# Tuning a minibinder against a DsbD N-terminal domain

The surface covered by this 68-residue binder combines a cysteine-bearing loop, a leucine-rich patch and nearby arginines. It belongs to a thiol:disulfide interchange protein DsbD N-terminal domain-containing protein from Actinomadura.

Target sequence: MTIAVLASVVDVTFRPTRPGFHIYGLDLPPGGLGIPTRVDVRAGLEATGAPSASEPVQWLALPSLGARLPVYPDGPVTISLPVRRTDRTVEVVVSYGACSRTVCLTPVIDRVTKVRIPA

Starting binder: QKIIIVQVPLSKLRRAKRRAANFLRDRPNVKVVFAIYSSKKPHEFVHYLALYDPKTNKVSLEKIPGIQ

The predicted pose of the binder on its target:
Amino acid sequence: MTIAVLASVVDVTFRPTRPGFHIYGLDLPPGGLGIPTRVDVRAGLEATGAPSASEPVQWLALPSLGARLPVYPDGPVTISLPVRRTDRTVEVVVSYGACSRTVCLTPVIDRVTKVRIPA
Amino acid sequence: QKIIIVQVPLSKLRRAKRRAANFLRDRPNVKVVFAIYSSKKPHEFVHYLALYDPKTNKVSLEKIPGIQ
Repeated sequence: MTIAVLASVVDVTFRPTRPGFHIYGLDLPPGGLGIPTRVDVRAGLEATGAPSASEPVQWLALPSLGARLPVYPDGPVTISLPVRRTDRTVEVVVSYGACSRTVCLTPVIDRVTKVRIPA
Repeated sequence: QKIIIVQVPLSKLRRAKRRAANFLRDRPNVKVVFAIYSSKKPHEFVHYLALYDPKTNKVSLEKIPGIQ
């Protein structure tokens, strides 16, 4: 995962560390299945719009549960959050869950990354 | 339909299956999914759907794709 704080946007790029792993979409169906991928800001930045993704979701079928979930499959995806910067030191907050067909890793919930913007 | 996900250490699986049987016996509209982990790999979870059989009053497990 890499974070770029730009003039009016924060870009977070997710790259799978293990083959066959996906993360989930920004908006999940109701029912509490999956961990939505979230990019938020906490300090030094204010969000000015909704996040967007560089790739479309694909739909993971869960036939035993009668459900399907949007995922970003194995490959990089960038989540872009439009922002206005109010400080040189800023905090980006990220949440995501990563799974393969067989294994899920412990979800990352509200991980804070502090970034200092050069003058 | 409601779906409940429960993290279950492998060492407590038999107890978790018993508790799920008791819970599901009276709740036909609920599904329970076990997210099972071991002490050797505590950050890796395998998901199983808990299938309640009213004839035996027991839960069996069906491996499913991850949903957490």

Every structure and effect on binding described here is a computer prediction, with nothing measured. Mutations always refer to the binder, and each mutant is compared with the current lead, initially the starting design.

## The binder's middle loop and tail

The first mutant combines p.His43Asp and p.Pro65Gln. His43 hydrogen-bonds to target Thr106, while Pro65, in the tail, rests on target Leu62. The mutant ranks better and becomes the current lead. Asp43 keeps only the backbone pairing, but Gln65 spreads across the target's Leu60, Leu62 and Arg101 and bonds to its Ser100 backbone. That longer reach may help, though neighbouring tail contacts also shift.

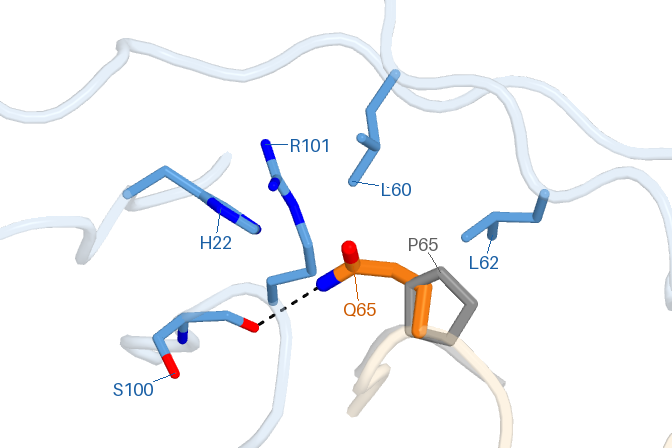
The p.Pro65Gln site, with the old side chain gray, the new one orange, and target residues including Leu60, Leu62 and Arg101 blue. Only one of the repeated predictions is pictured each time, with dashes for its possible hydrogen bonds; only those that persist from model to model count as bonds in the text.

Next, p.Ile5Tyr replaces a strand residue grazing target Leu33, and p.Glu44Met a loop residue that forms a salt bridge with target Arg18 and touches Val103. This pair ranks worse. Tyr5 finds no steady partner, and Met44 keeps only Val103, so the missing charge pair is a plausible cost.

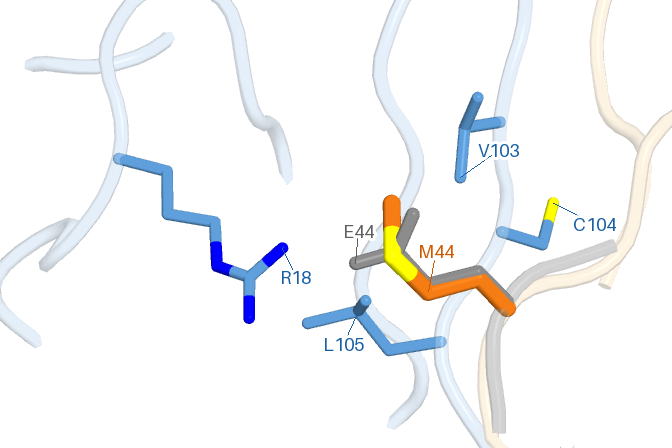
The p.Glu44Met site beside target Arg18 and Val103.

With p.Glu44Arg and p.Gln65Arg, the residues facing target Arg18 and Arg101 both become positive. The result ranks worse. Packing survives, but each new arginine lies near one of the target's, suggesting repulsion.

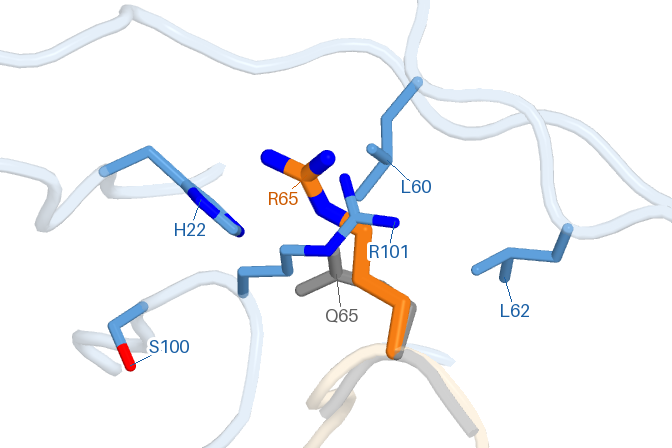
The p.Gln65Arg site near target Leu60, Leu62 and Arg101.

Val46, in a strand, brushes target Thr102 and Val103, and Ile67 lies against target Leu62. Combining p.Val46Thr and p.Ile67Thr gives a mutant that ranks far worse. No reliable complex is predicted; adding hydroxyls at hydrophobic positions may disturb the fold or the interface.

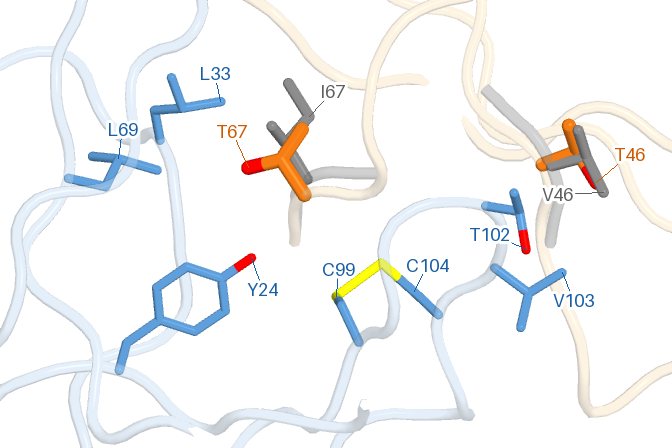
The p.Ile67Thr and p.Val46Thr sites with target Tyr24, Leu33, Thr102 and Val103.

The mutation p.Glu62His changes a strand residue hydrogen-bonded to target Ser64. Its companion, p.Gln68Met, changes the terminal residue, which touches the target's Ile35, Gly97, Cys99, Cys104 and Pro107 and bonds to its Leu105 backbone. Together they rank better, and both are carried forward. His62 has no lasting contact, Met68 settles on target Cys104 and Pro107, and Ile67 regains a backbone bond to target Gly34. Methionine may suit this largely nonpolar hollow, although the contacts alone do not explain the gain.

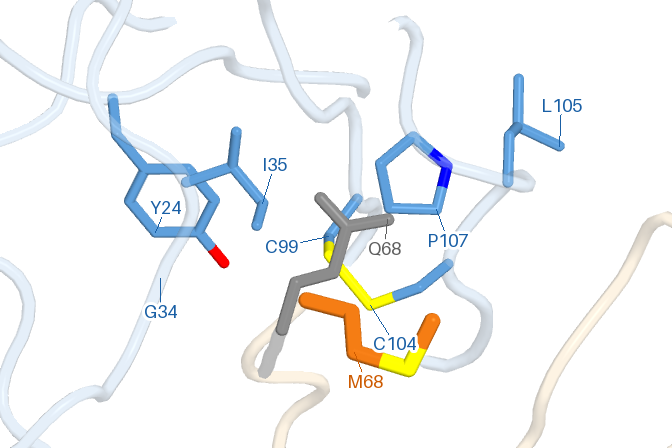
The p.Gln68Met site among target Ile35, Cys99, Cys104 and Pro107.

## Around the target's arginines and Ser64

In the middle loop, p.Glu44Asp shortens the partner of target Arg18. Beside it, p.Phe45Leu removes a ring lying on target Cys104 and Thr106, from a residue whose backbone pairs with Cys104. The mutant ranks far worse. Its placement is uncertain, though two smaller side chains might anchor the loop poorly.

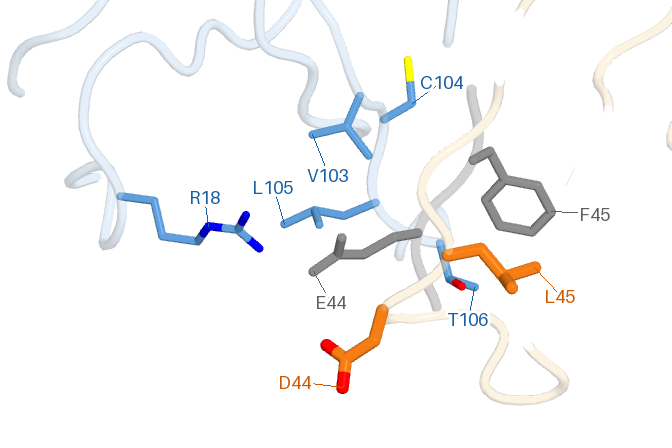
The p.Phe45Leu and p.Glu44Asp mutations laid onto the earlier pose, near target Arg18, Cys104 and Thr106.

Asp43 hydrogen-bonds to target Thr106, and Ile64 packs against target Leu65. Changing them through p.Asp43Asn and p.Ile64Glu yields a design that ranks far worse. There is no dependable pose to inspect, but a carboxylate against leucine is a likely liability.

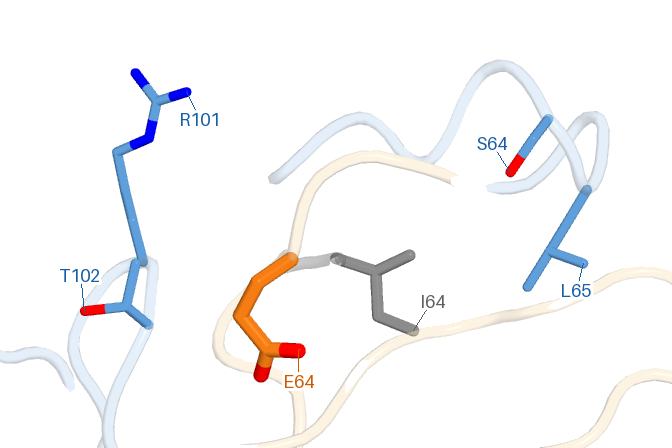
The p.Ile64Glu site beside target Ser64 and Leu65.

The strand mutation p.Lys31Trp replaces a hydrogen-bond donor to the target's Ser64 backbone, while p.Gln65Arg again alters the residue beside target Arg101. This combination ranks far worse and has no convincing docked position. Tryptophan's bulk, the lost bond or charge repulsion could each contribute.

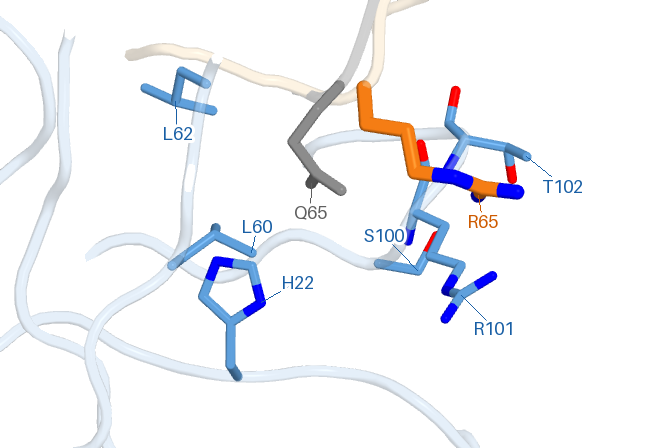
The p.Gln65Arg mutation laid onto the earlier pose, near target Leu62 and Arg101.

Another mutant carries p.Lys31Gln and p.Glu44His, changing the partners of target Ser64 and Arg18. It ranks far worse. The complex is too uncertain to read, but histidine cannot supply glutamate's negative charge.

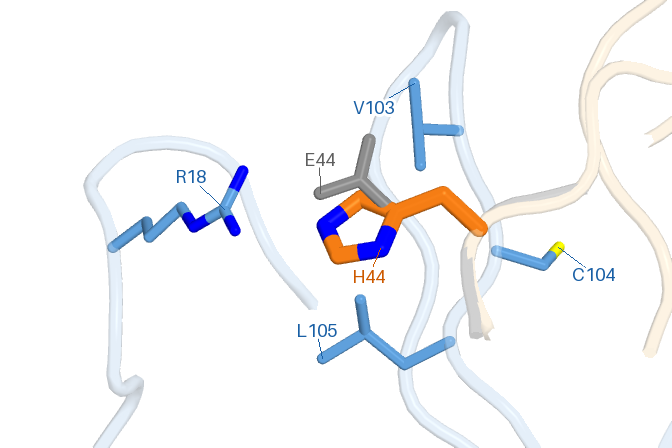
The p.Glu44His site near target Arg18 and Val103.

At the contact with target Thr106 comes p.Asp43Thr, joined by p.Gln65Arg at the residue bonded to the target's Ser100 backbone. The pair ranks worse. Thr43 preserves the backbone pairing, whereas Arg65 loses its hydrogen bond and sits near target Arg101, again pointing to unfavorable charge.

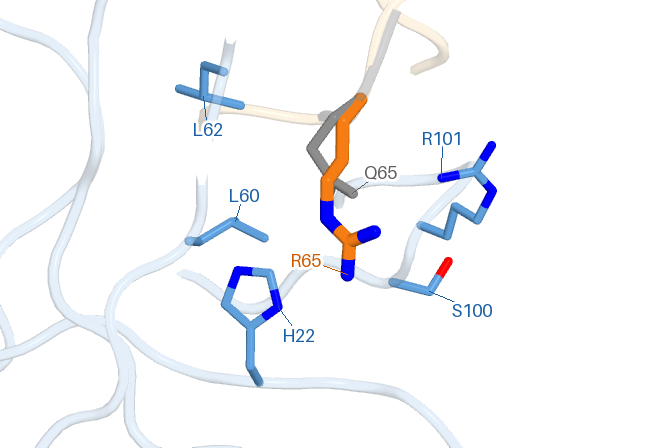
The p.Gln65Arg site with target Ser100 and Arg101.

The links to target Ser64 and Arg18 are also the sites of p.Lys31Gly and p.Glu44Gln. This mutant ranks far worse, without a trustworthy pose. Glutamine keeps glutamate's shape but drops its charge, and glycine may destabilize the binder's strand.

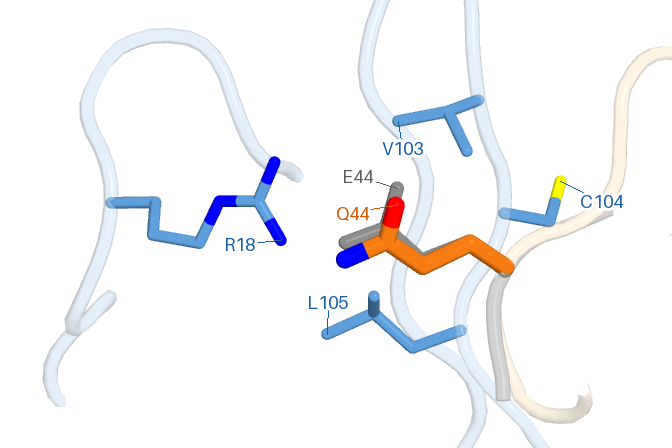
The p.Glu44Gln mutation laid onto the earlier pose, beside target Arg18 and Val103.

## Target Cys104 and the leucine patch

Phe45 and Met68 both touch target Cys104, and also reach its neighbours Thr106 and Pro107, respectively. With p.Phe45Thr and p.Met68Ser, the design ranks worse. Thr45 retains only the backbone bond, and Ser68 touches just target Gly34. Small polar side chains apparently leave this surface poorly covered.

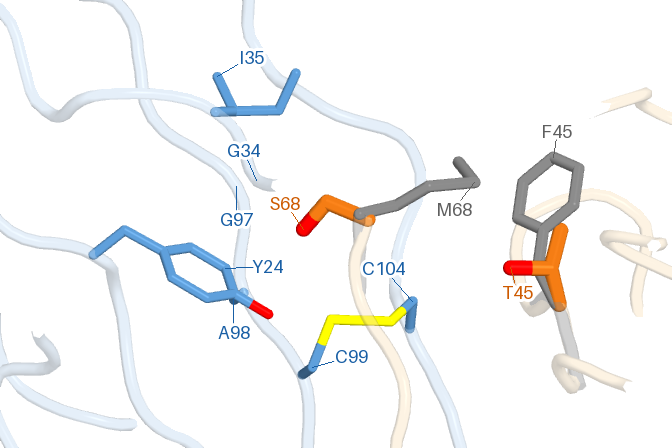
The p.Met68Ser and p.Phe45Thr sites around target Gly34, Cys99 and Cys104.

Leu49, in a strand, skims target Ser64 and Leu65, while Ile67 packs on target Leu62 and Leu65 and bonds to Gly34. The double mutant p.Leu49Phe, p.Ile67Phe ranks far worse. Both rings make only glancing contacts, and the binder's Ile3, Lys31 and Gln65 each lose an interaction. The added bulk may prevent close seating.

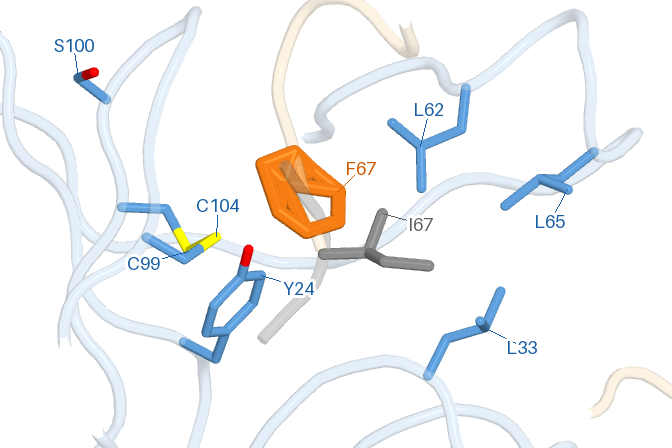
The p.Ile67Phe site among target Tyr24, Leu33, Leu62 and Leu65.

The mutations p.Asp43Glu and p.Phe45Leu alter the residues paired with target Thr106 and Cys104. Their combination ranks far worse. Both backbone pairings persist, but Leu45 misses Thr106, and the binder's Met68 leaves Cys104. Backbone bonds seem insufficient without the surrounding packing.

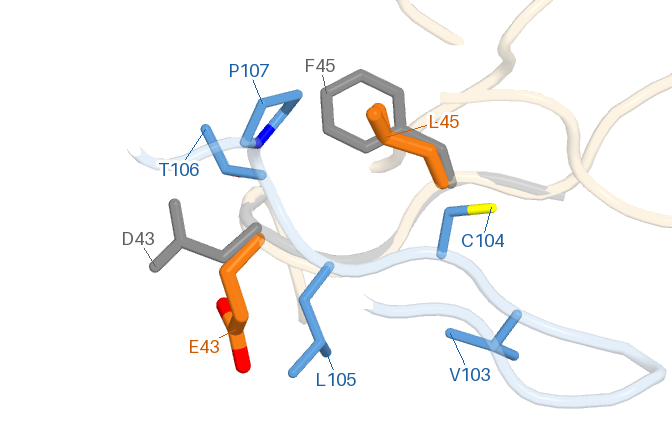
The p.Phe45Leu and p.Asp43Glu sites along target Cys104, Leu105 and Thr106.

Two strand mutations follow: p.Gln7Thr, at a residue with no steady target contact, and p.His47Ser, at one touching target Cys104. The mutant ranks better and takes over as the current lead. Neither new side chain holds the target. However, Phe45 reaches target Leu105, Gly66 pairs with the target's Arg101 backbone, and Ile67 exchanges its contacts with target Gly34 and Leu65 for Tyr24. The benefit may be indirect, with a smaller residue 47 letting its neighbours settle.

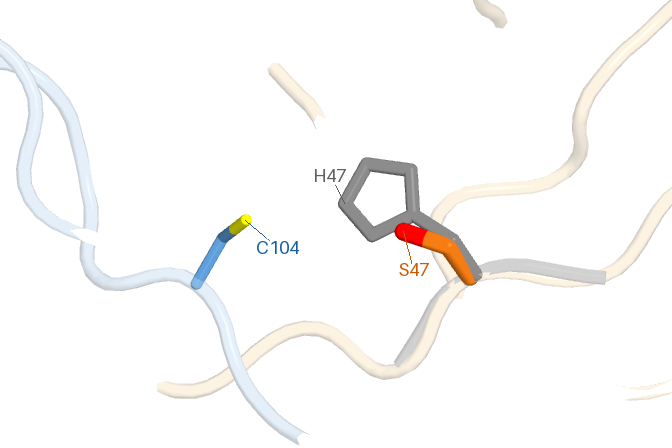
The p.His47Ser site beside target Cys104.

Met68 now packs on target Cys99, Cys104 and Pro107, and its backbone bonds to target Tyr24. Pairing p.Met68Leu with p.Glu44Tyr, at the salt bridge to target Arg18, produces a mutant that ranks far worse. Tyr44 hydrogen-bonds to Arg18 without balancing its charge, and Leu68 keeps only Cys104. Either loss could matter.

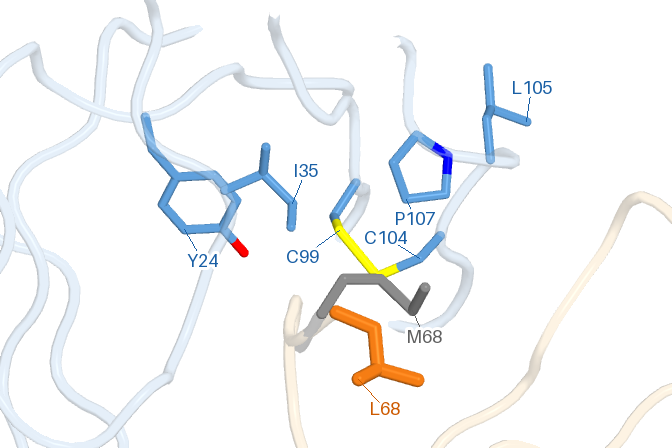
The p.Met68Leu site among target Tyr24, Cys99, Cys104 and Pro107.

The same two residues, facing target Arg18 and the cysteines, receive p.Glu44Asp and p.Met68Ile. The design ranks far worse. Asp44 maintains the salt bridge, but Ile68 touches only target Cys104, and Ile67 loses target Tyr24. This suggests that a branched side chain fits the hollow less well than flexible methionine.

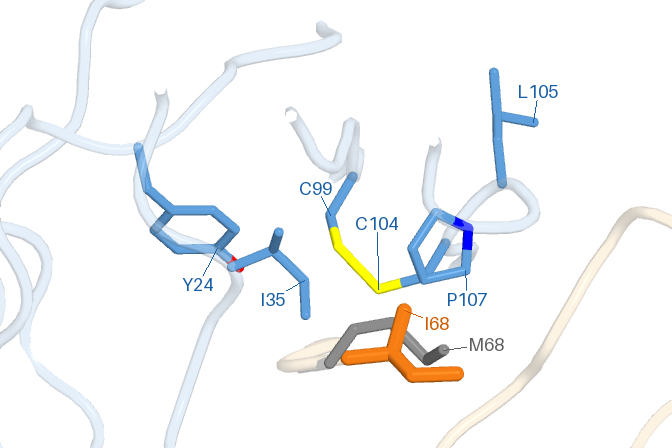
The p.Met68Ile site with target Tyr24, Cys99, Cys104 and Pro107.

The mutation p.Leu49Val shortens a residue grazing target Ser64 and Leu65, and p.Ile67Leu reshapes one resting on target Tyr24, Leu33 and Leu62. This mutant ranks far worse. Val49 packs on target Leu65 and a few contacts appear elsewhere, but Leu67 misses Tyr24, Gln65 leaves target Leu60 and Leu62, and Phe45 leaves target Thr106. Even conservative changes seem able to unseat the tail.

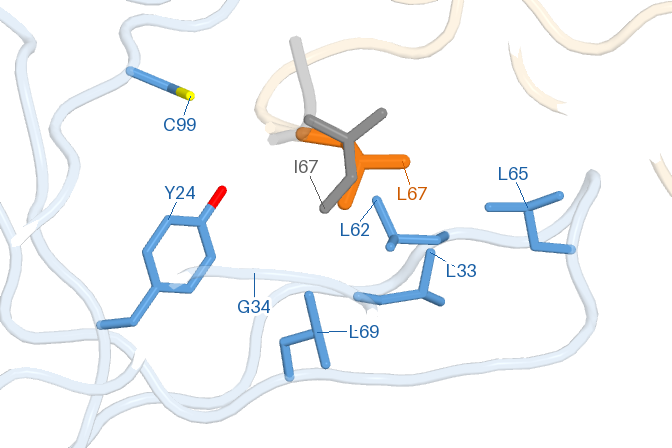
The p.Ile67Leu site among target Tyr24, Leu33 and Leu62.

## The whole interface

The best design carries p.Gln7Thr, p.His43Asp, p.His47Ser, p.Glu62His, p.Pro65Gln and p.Gln68Met. It ranks far better than the start, with a confidently predicted interface. The mutations arrive in pairs, so none earns individual credit.

Final binder: QKIIIVTVPLSKLRRAKRRAANFLRDRPNVKVVFAIYSSKKPDEFVSYLALYDPKTNKVSLHKIQGIM

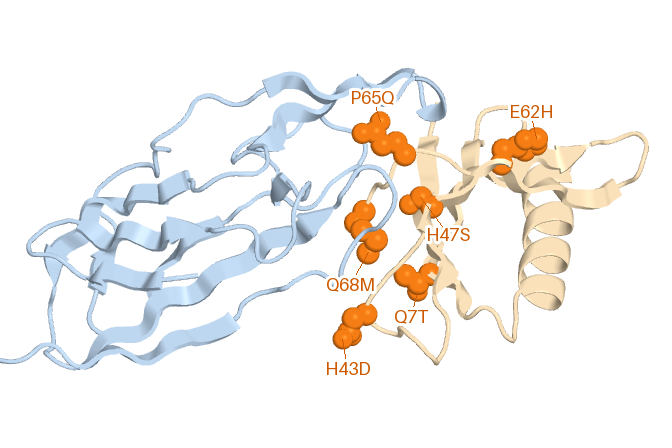
The final complex, with the target pale blue, the binder pale orange and side chains differing from the start as orange spheres.

The predictions favor a middle loop whose backbone pairs with the target's cysteine loop at binder positions 43 and 45. Its preferred side chains are aspartate at 43, glutamate at 44 for target Arg18, and phenylalanine at 45 to cover target Cys104 through Thr106.

In the tail, they favor hydrophobic Ile64 against target Leu65, neutral Gln65 across target Leu60, Leu62 and Arg101, Ile67 against target Tyr24, Leu33 and Leu62, and flexible Met68 beside the cysteines. From the strands, Lys31 supplies a hydrogen bond to the target's Ser64 backbone, while Ile3, Ile5 and Val33 cover the leucine patch.

Judging from these paired mutations, the changes to avoid are positive charge facing the target's arginines, loss of the acid at 44, smaller residues at 45, polar substitutions at 64 or 67, and bulkier or differently branched side chains at 67 and 68.